Interviewer: The starting design is a 67-residue minibinder, and its target is a response regulator receiver protein from Solibacter usitatus.

Target sequence: MTANSSILIVDDEPQIRNLLSFTLENAGYAVTTAANGRDAIAVLAEESFDLLLSDVMMPEMNGHQLAQWVASHHPETRTALMSGYDPGCRNCAYSPRCHLIAKPFQPRQVLAFVEEVLTAPMPS

Starting design: SDEEYERATDALFDLLMRIREALEAMRGVFSDEEIERAWRAAERIYYSLALLLPIYFRLRRRRRRRQ

The predicted pose of the binder on its target:
């Protein structure tokens, strides 16, 4: 278990992908980004990750659907969601296994959140 | 320097949160769709500026001279 944990970031807003990539790479994480759930699945076919960090609100495949897919196909990968102005994640069926960070966030909030998720016990 | 960076990031985030409060107060004047669009624009600007702050402070240190 090293500081070089690998993170897949999925968000359809390039400004968010850029901020997260810069912030987490500077903290020592290996970061890969995808703009949507389908591209994320394609990346997961080629690489393993310690953490999926996905936006909830995405066209076509939302973050809840992506997290469920990852939990089924890559059970070693921790999943976390970023929830925006719409609090739709509060009542989702995946909620007990889902780590959530609220948008908007500051870089230091993301760093603390990612560290917390990566050090938490795997869900049962 | 780290203290200056943290004050700048806190100020920027506080500004964004005040914008959210103002937009919520405008829902009776503007449609929910218009408010959401304005909020998304404000968020994009915030994330862009939040990325630029550490770059700016890094460049300022490189160019800054004593004397």
């Amino acid at each position: 278990m090293t500081a070089n944990s690998s993170i897949l970031i999925v968000d359809d807003e390039p400004q968010i992908r850029n901020l997260l990539s810069f912030t987490l790479e500077n903290a020592g994480y290996a970061v890969t980004t995808a703009a949507n759930g389908r591209d994320a699945i394609a990346v997961l076919a080629e690489e393993s990750f310690d953490l999926l960090l996905s936006d909830v609100m995405m066209p076509e495949m939302n973050g809840h659907q992506l997290a469920q897919w990852v939990a089924s196909h890559h059970p070693e990968t921790r999943t976390a969601l970023m929830s925006g102005y719409d609090p739709g994640c509060r009542n989702c069926a995946y909620s007990p296994r889902c780590h959530l960070i609220a948008k908007p966030f500051q870089p230091r909030q993301v760093l603390a959140f990612v560290e917390e998720v990566l050090t938490a016990p795997m869900p049962s | 320097s780290d203290e200056e960076y943290e004050r700048a990031t806190d100020a920027l985030f506080d500004l964004l949160m005040r914008i959210r409060e103002a937009l919520e107060a405008m829902r009776g004047v503007f449609s929910d769709e218009e408010i959401e669009r304005a909020w998304r624009a404000a968020e994009r600007i915030y994330y862009s500026l939040a990325l630029l702050l550490p770059i700016y402070f890094r460049l300022r240190r490189r160019r800054r001279r004593r004397q």

How does it sit?

Designer: It lays two helices against the target. On the first, Glu6 and Asp10 form salt bridges with target Arg108, and Phe13 covers the target loop from Pro104 to Gln106. On the second, Tyr47 nestles among target Gln15, Ile16, Leu19, Pro104 and Phe105, while Leu51, Pro54 and Ile55 meet target Phe22. All structures and binding outcomes here are computed, not measured.

Interviewer: The first trial gives the binder serine in place of Thr9, tryptophan in place of Phe13 and glutamine in place of Glu43. What happens?

Designer: The set is predicted to be helpful and becomes the running best. Trp13 covers the same target loop with a larger ring, and neutral Gln43 settles against target Pro104, which the glutamate only grazed. Binder positions 9 and 46 lose hydrogen bonds to the target, and binder Arg20 leaves target Tyr85. Better coverage of the loop may outweigh those losses, but no single change can take the credit.

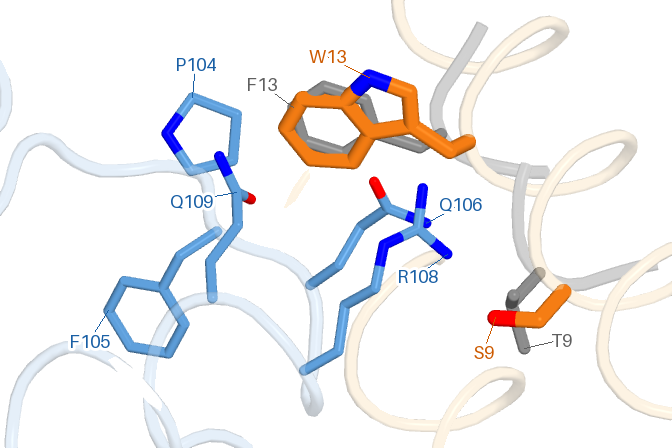
Tryptophan in place of Phe13 and serine in place of Thr9 near target Pro104 to Gln106, with old side chains gray, new ones orange and target residues blue. Here and below, any dashes link polar atoms that lie close in one sampled model; some don't hold up in repeat predictions, and the text doesn't count them.

Interviewer: What about lysine in place of Arg58?

Designer: That is predicted to be harmless, with no gain, so the running best stands. The arginine only brushes target Phe22 and Asn26, and lysine makes no lasting contact, so little seems to be at stake.

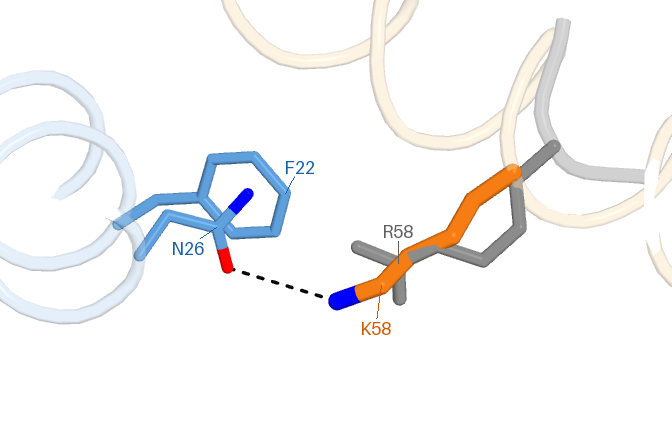
Lysine in place of Arg58, with target Phe22 and Asn26.

Interviewer: And glycine in place of Glu6, tyrosine in place of Glu36 and valine in place of Leu51?

Designer: This design is less likely to bind, by the model. Gly6 gives up the salt bridge to target Arg108, and the shorter Val51 touches target Leu19 and Phe22 but misses Asn18. Tyr36 gains a contact with target Tyr85, yet binder Asp10 loses its hydrogen bond to target Gln106 and binder Ala50 leaves target Leu19. The cost may be spread across these losses.

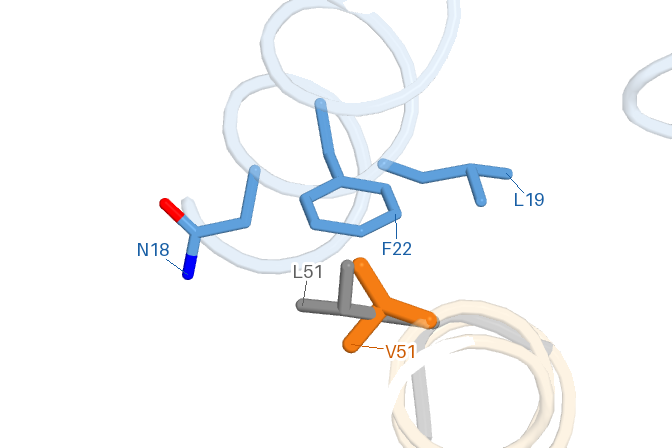
Valine in place of Leu51, with target Asn18, Leu19 and Phe22.

Interviewer: Suppose we put asparagine in place of Trp13, isoleucine in place of Pro54 and proline in place of Ile55.

Designer: Together they are predicted to be very harmful, and no reliable bound arrangement emerges. Previously Trp13 covered the target loop and the other two rested on target Phe22. Asparagine offers far less surface, and a proline at a new position can disrupt a helix, so both patches may suffer.

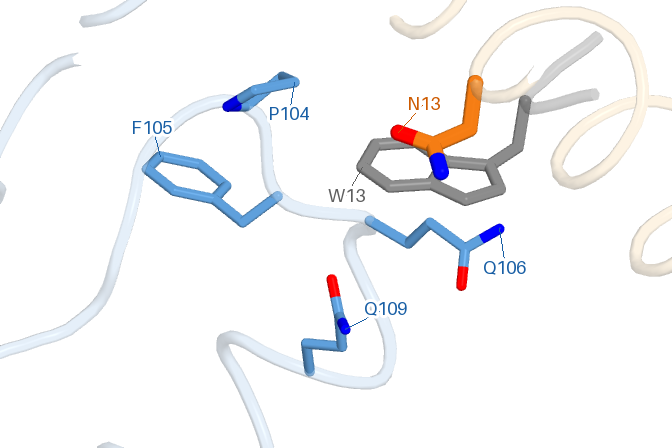
Asparagine in place of Trp13, with target Pro104, Phe105, Gln106 and Gln109.

Interviewer: How about valine in place of Trp39, serine in place of Gln43 and tryptophan in place of Tyr46?

Designer: By the model, binding is less likely. Trp39 and Gln43 both lean on target Pro104, and their smaller replacements largely lose touch with it. Trp46 does more than the tyrosine, hydrogen bonding to the backbone of target Phe105 and resting on Gln106, but apparently not enough to compensate.

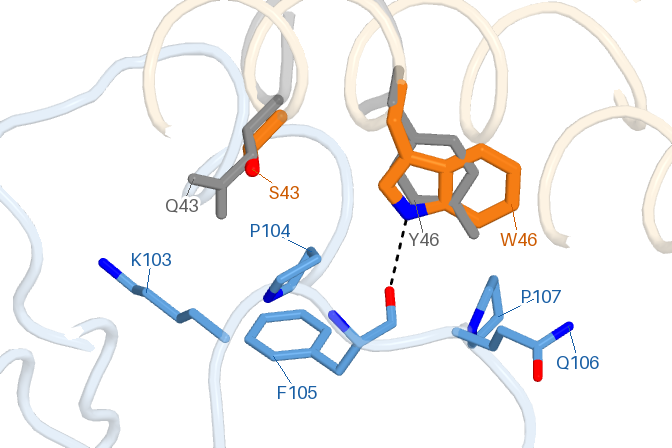
Tryptophan in place of Tyr46 and serine in place of Gln43, with target Lys103 to Pro107.

Interviewer: What does arginine in place of Glu6 do?

Designer: It is predicted to be harmless, and the running best stays. A salt bridge with target Arg108 gives way to two positive charges close together. The contacts don't explain this tolerance, though a charge pair near the end of the binder may be exposed enough to count for little.

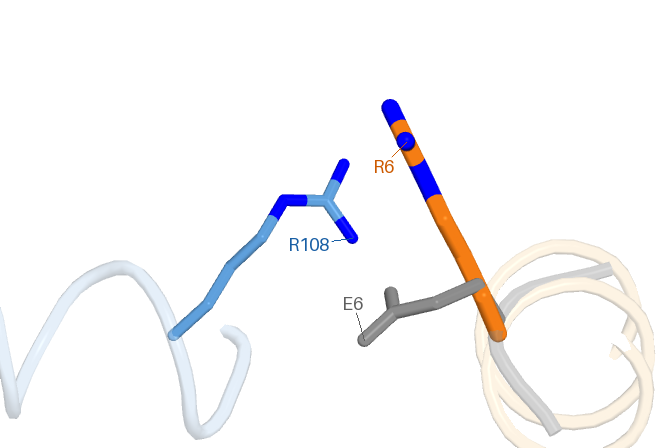
Arginine in place of Glu6, with target Arg108.

Interviewer: Take valine in place of Arg27, tryptophan in place of Tyr47 and lysine in place of Leu51.

Designer: That design is far less likely to bind, by the model, and its placement on the target is uncertain. Arg27 had no stable contact, but Tyr47 filled the hollow beside target Leu19, and Leu51 lay against target Asn18 and Phe22. A bulkier ring and a new charge may both fit poorly on this largely nonpolar surface.

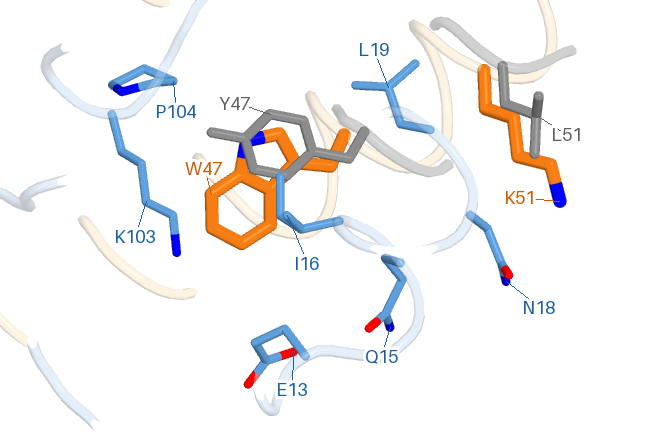
Tryptophan in place of Tyr47 and lysine in place of Leu51, with target residues including Ile16, Asn18, Leu19 and Pro104.

Interviewer: And glycine in place of Tyr47, on its own?

Designer: The change is predicted to be severely harmful. Tyrosine spans from the target helix carrying Gln15, Ile16 and Leu19 to the loop carrying Pro104 and Phe105, whereas glycine hardly reaches Leu19. That suggests the ring is a central anchor, although glycine may also loosen the binder's helix.

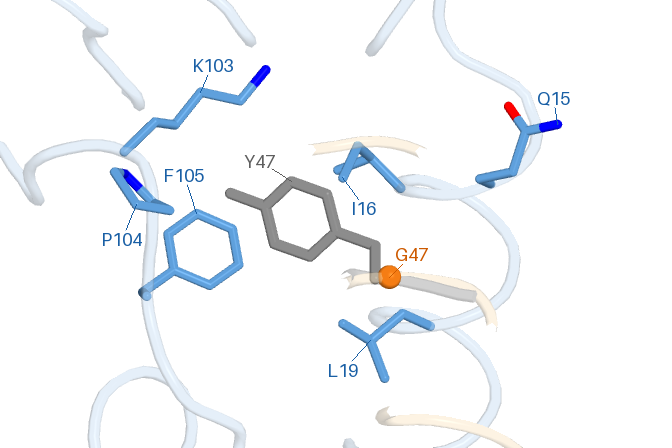
Glycine in place of Tyr47, with target Gln15, Ile16, Leu19 and Lys103 to Phe105.

Interviewer: What of methionine in place of Ser9, asparagine in place of Asp10 and phenylalanine in place of Tyr47?

Designer: The combination is predicted to be harmful. Phe47 keeps the tyrosine's packing partners, and Met9 reaches target Pro107. Asn10, however, trades a salt bridge to target Arg108 and a hydrogen bond to target Gln106 for a hydrogen bond to Arg108. The lost charge or the missing tyrosine hydroxyl could be responsible, and this trial cannot separate them.

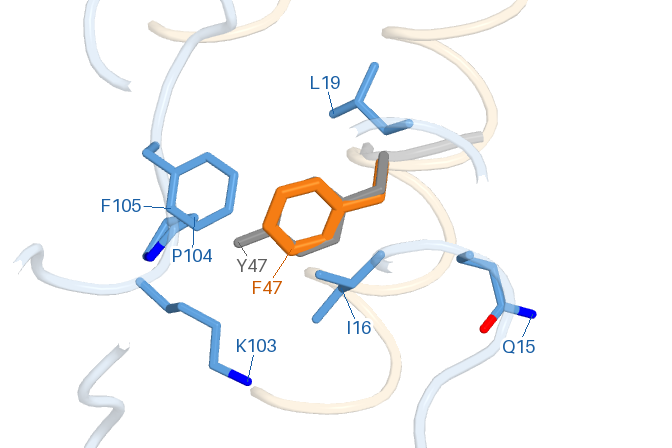
Phenylalanine in place of Tyr47, with target Gln15, Ile16, Leu19 and Lys103 to Phe105.

Interviewer: Now phenylalanine in place of Trp13, methionine in place of Tyr47 and leucine in place of Ser48?

Designer: These make the design less likely to bind, by the model. Phe13 touches the same loop residues as the tryptophan, and Leu48 loses the serine's faint contact with target Gln15. Met47 holds the target helix but lets go of target Pro104 and Phe105, and binder Gln43 also leaves Pro104. A looser grip on the loop is a plausible cause.

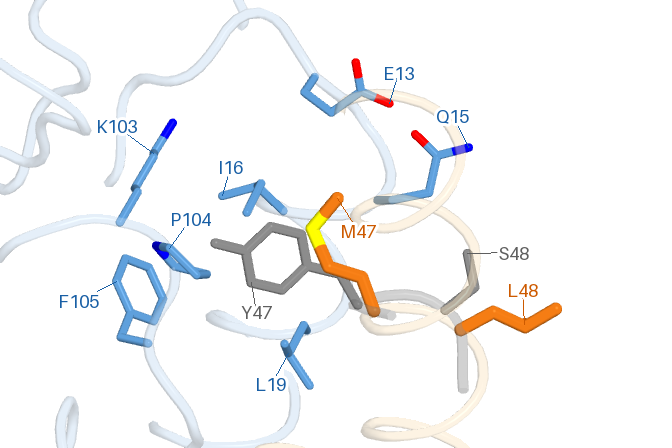
Methionine in place of Tyr47 and leucine in place of Ser48, with target residues including Gln15, Leu19, Pro104 and Phe105.

Interviewer: Consider aspartate in place of Glu6, glycine in place of Tyr46 and tyrosine in place of Arg58.

Designer: The set is predicted to be strongly harmful, leaving no dependable model of the complex. Glu6 paired with target Arg108, while Tyr46 and Arg58 only skimmed the target, so the old contacts don't explain so large a drop. Glycine in mid-helix might destabilize the binder itself.

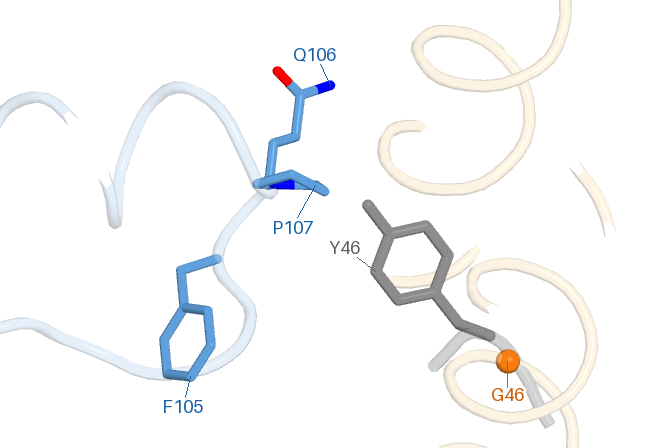
Glycine in place of Tyr46, with target Phe105, Gln106 and Pro107.

Interviewer: How does aspartate in place of Ser48 fare?

Designer: It is predicted to be harmless, without displacing the running best. Either side chain just grazes target Gln15, so the new charge probably stays at the rim of the interface.

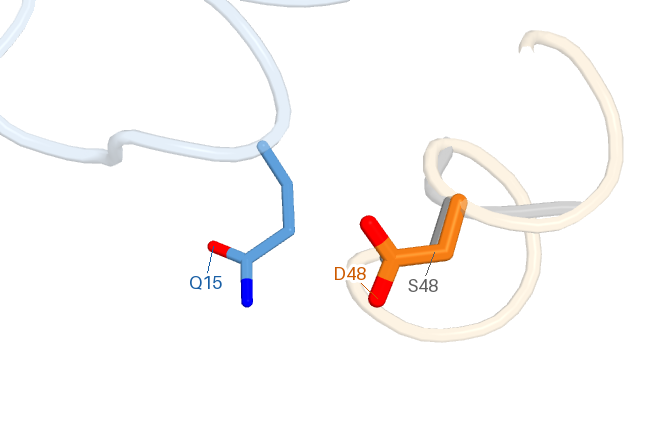
Aspartate in place of Ser48, with target Gln15.

Interviewer: And serine in place of Glu36?

Designer: The design is about as likely to bind as the running best, by the model, and is not kept. Neither residue makes a steady contact with the target, which fits the lack of effect.

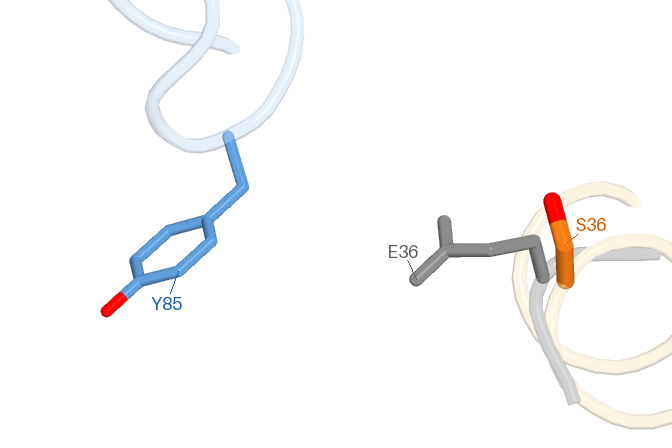
Serine in place of Glu36, with target Tyr85.

Interviewer: What happens with arginine in place of Tyr47?

Designer: Binding becomes much less likely, by the model. Arginine still lies along the target helix and adds a salt bridge to target Glu13, while binder Arg44 and Ser48 gain hydrogen bonds to target Gln15. But it abandons target Pro104 and Phe105, and binder Ala50 and Leu51 lose some packing. New polar contacts seem a poor substitute for a ring that joins helix and loop.

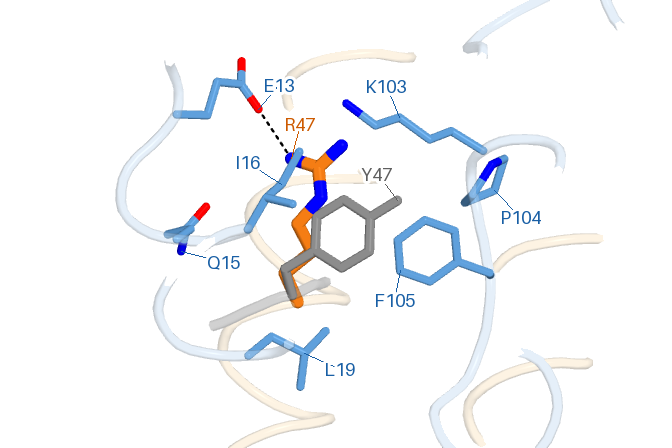
Arginine in place of Tyr47, with target residues including Glu13, Gln15, Leu19, Pro104 and Phe105.

Interviewer: What about glutamate in place of Pro54?

Designer: This change is predicted to be helpful and gives a new running best. Proline rested only on target Phe22. Glutamate keeps that contact, extends to target Pro107 and hydrogen bonds to target Thr23, while binder Arg58 now settles against target Asn26. A longer side chain with a polar tip seems to suit this mixed surface, and removing proline may also make the helix more regular.

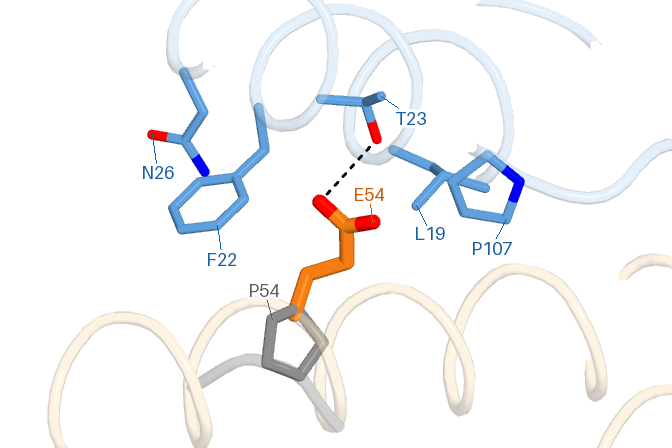
Glutamate in place of Pro54, with target Leu19, Phe22, Thr23, Asn26 and Pro107.

Interviewer: With Glu54 carried forward, what does aspartate in place of Ser48 do?

Designer: Again it is predicted to be harmless and is not adopted. Like the serine, it makes only glancing contact with target Gln15.

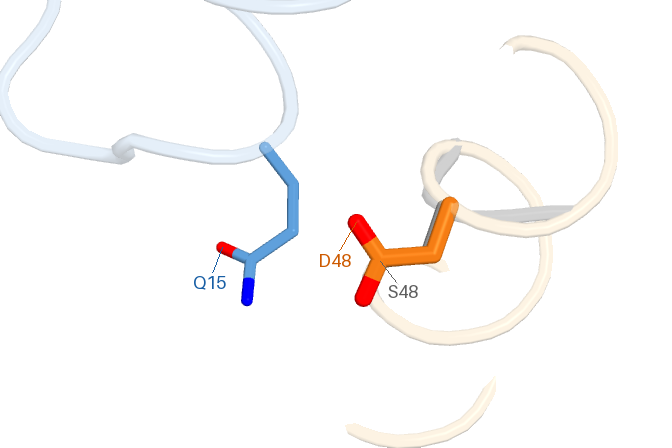
Aspartate in place of Ser48, beside target Gln15.

Interviewer: How about leucine in place of Glu6, asparagine in place of Ser9 and arginine in place of Leu51?

Designer: The resulting design is less likely to bind, by the model. Leu6 drops the salt bridge to target Arg108, while Asn9 gains a hydrogen bond to target Gln106. Arg51 keeps the leucine's contacts with target Asn18 and Leu19 but loses Phe22, as does binder Arg58. Since position 6 tolerated a charge reversal earlier, uncovering Phe22 is the likelier cause.

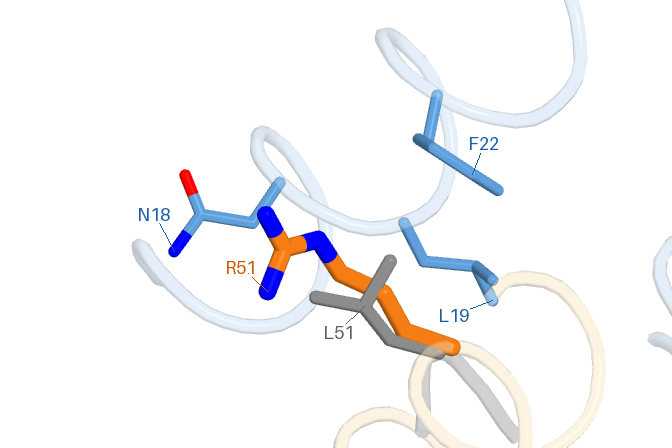
Arginine in place of Leu51, with target Asn18, Leu19 and Phe22.

Interviewer: And arginine in place of Glu6, in this running best?

Designer: It is predicted to be harmless here too, and the running best is unchanged. The salt bridge disappears and the arginine scarcely meets target Arg108, again suggesting that this pairing is dispensable.

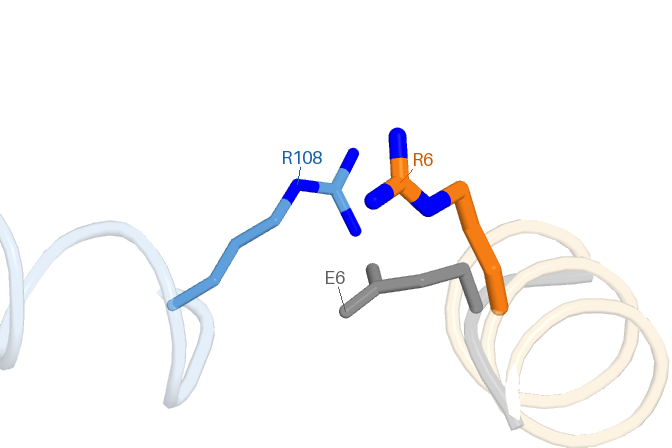
Arginine in place of Glu6, beside target Arg108.

Interviewer: Which design comes out best overall?

Designer: The one combining Ser9, Trp13, Gln43 and Glu54. By the model, it is far more likely to bind than the starting design, and its interface is predicted with confidence.

Final design: SDEEYERASDALWDLLMRIREALEAMRGVFSDEEIERAWRAAQRIYYSLALLLEIYFRLRRRRRRRQ

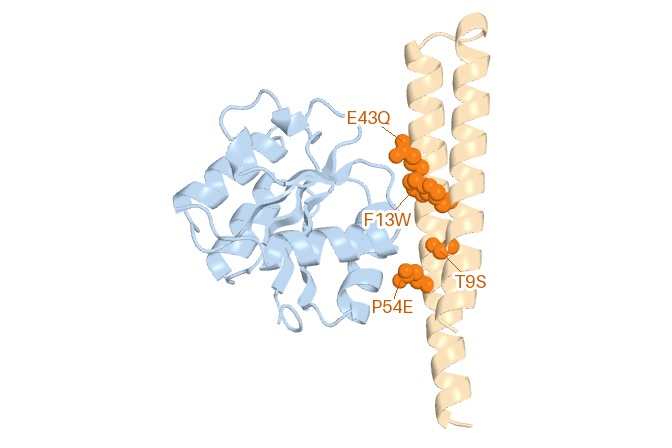
The whole final complex, with the target pale blue, the binder pale orange and the side chains that differ from the start as orange spheres.

Interviewer: So what does this target want from a binder?

Designer: The predictions favor an aromatic anchor at binder position 47, with tyrosine the best supported, joining target Ile16 and Leu19 to Pro104 and Phe105. They favor covering that target loop with Trp13, Trp39 and Gln43, and keeping Asp10 near target Gln106 and Arg108, though that evidence comes from grouped changes. Around target Phe22 they favor nonpolar Leu51 and Ile55, with glutamate at binder position 54 reaching target Thr23.

Binder positions 6, 36 and 48 tolerate the single changes tried. The clearest things to avoid are glycine or arginine at position 47. More tentatively, the predictions argue against a positive charge at 51, smaller side chains over target Pro104, and new glycines or prolines within the second helix.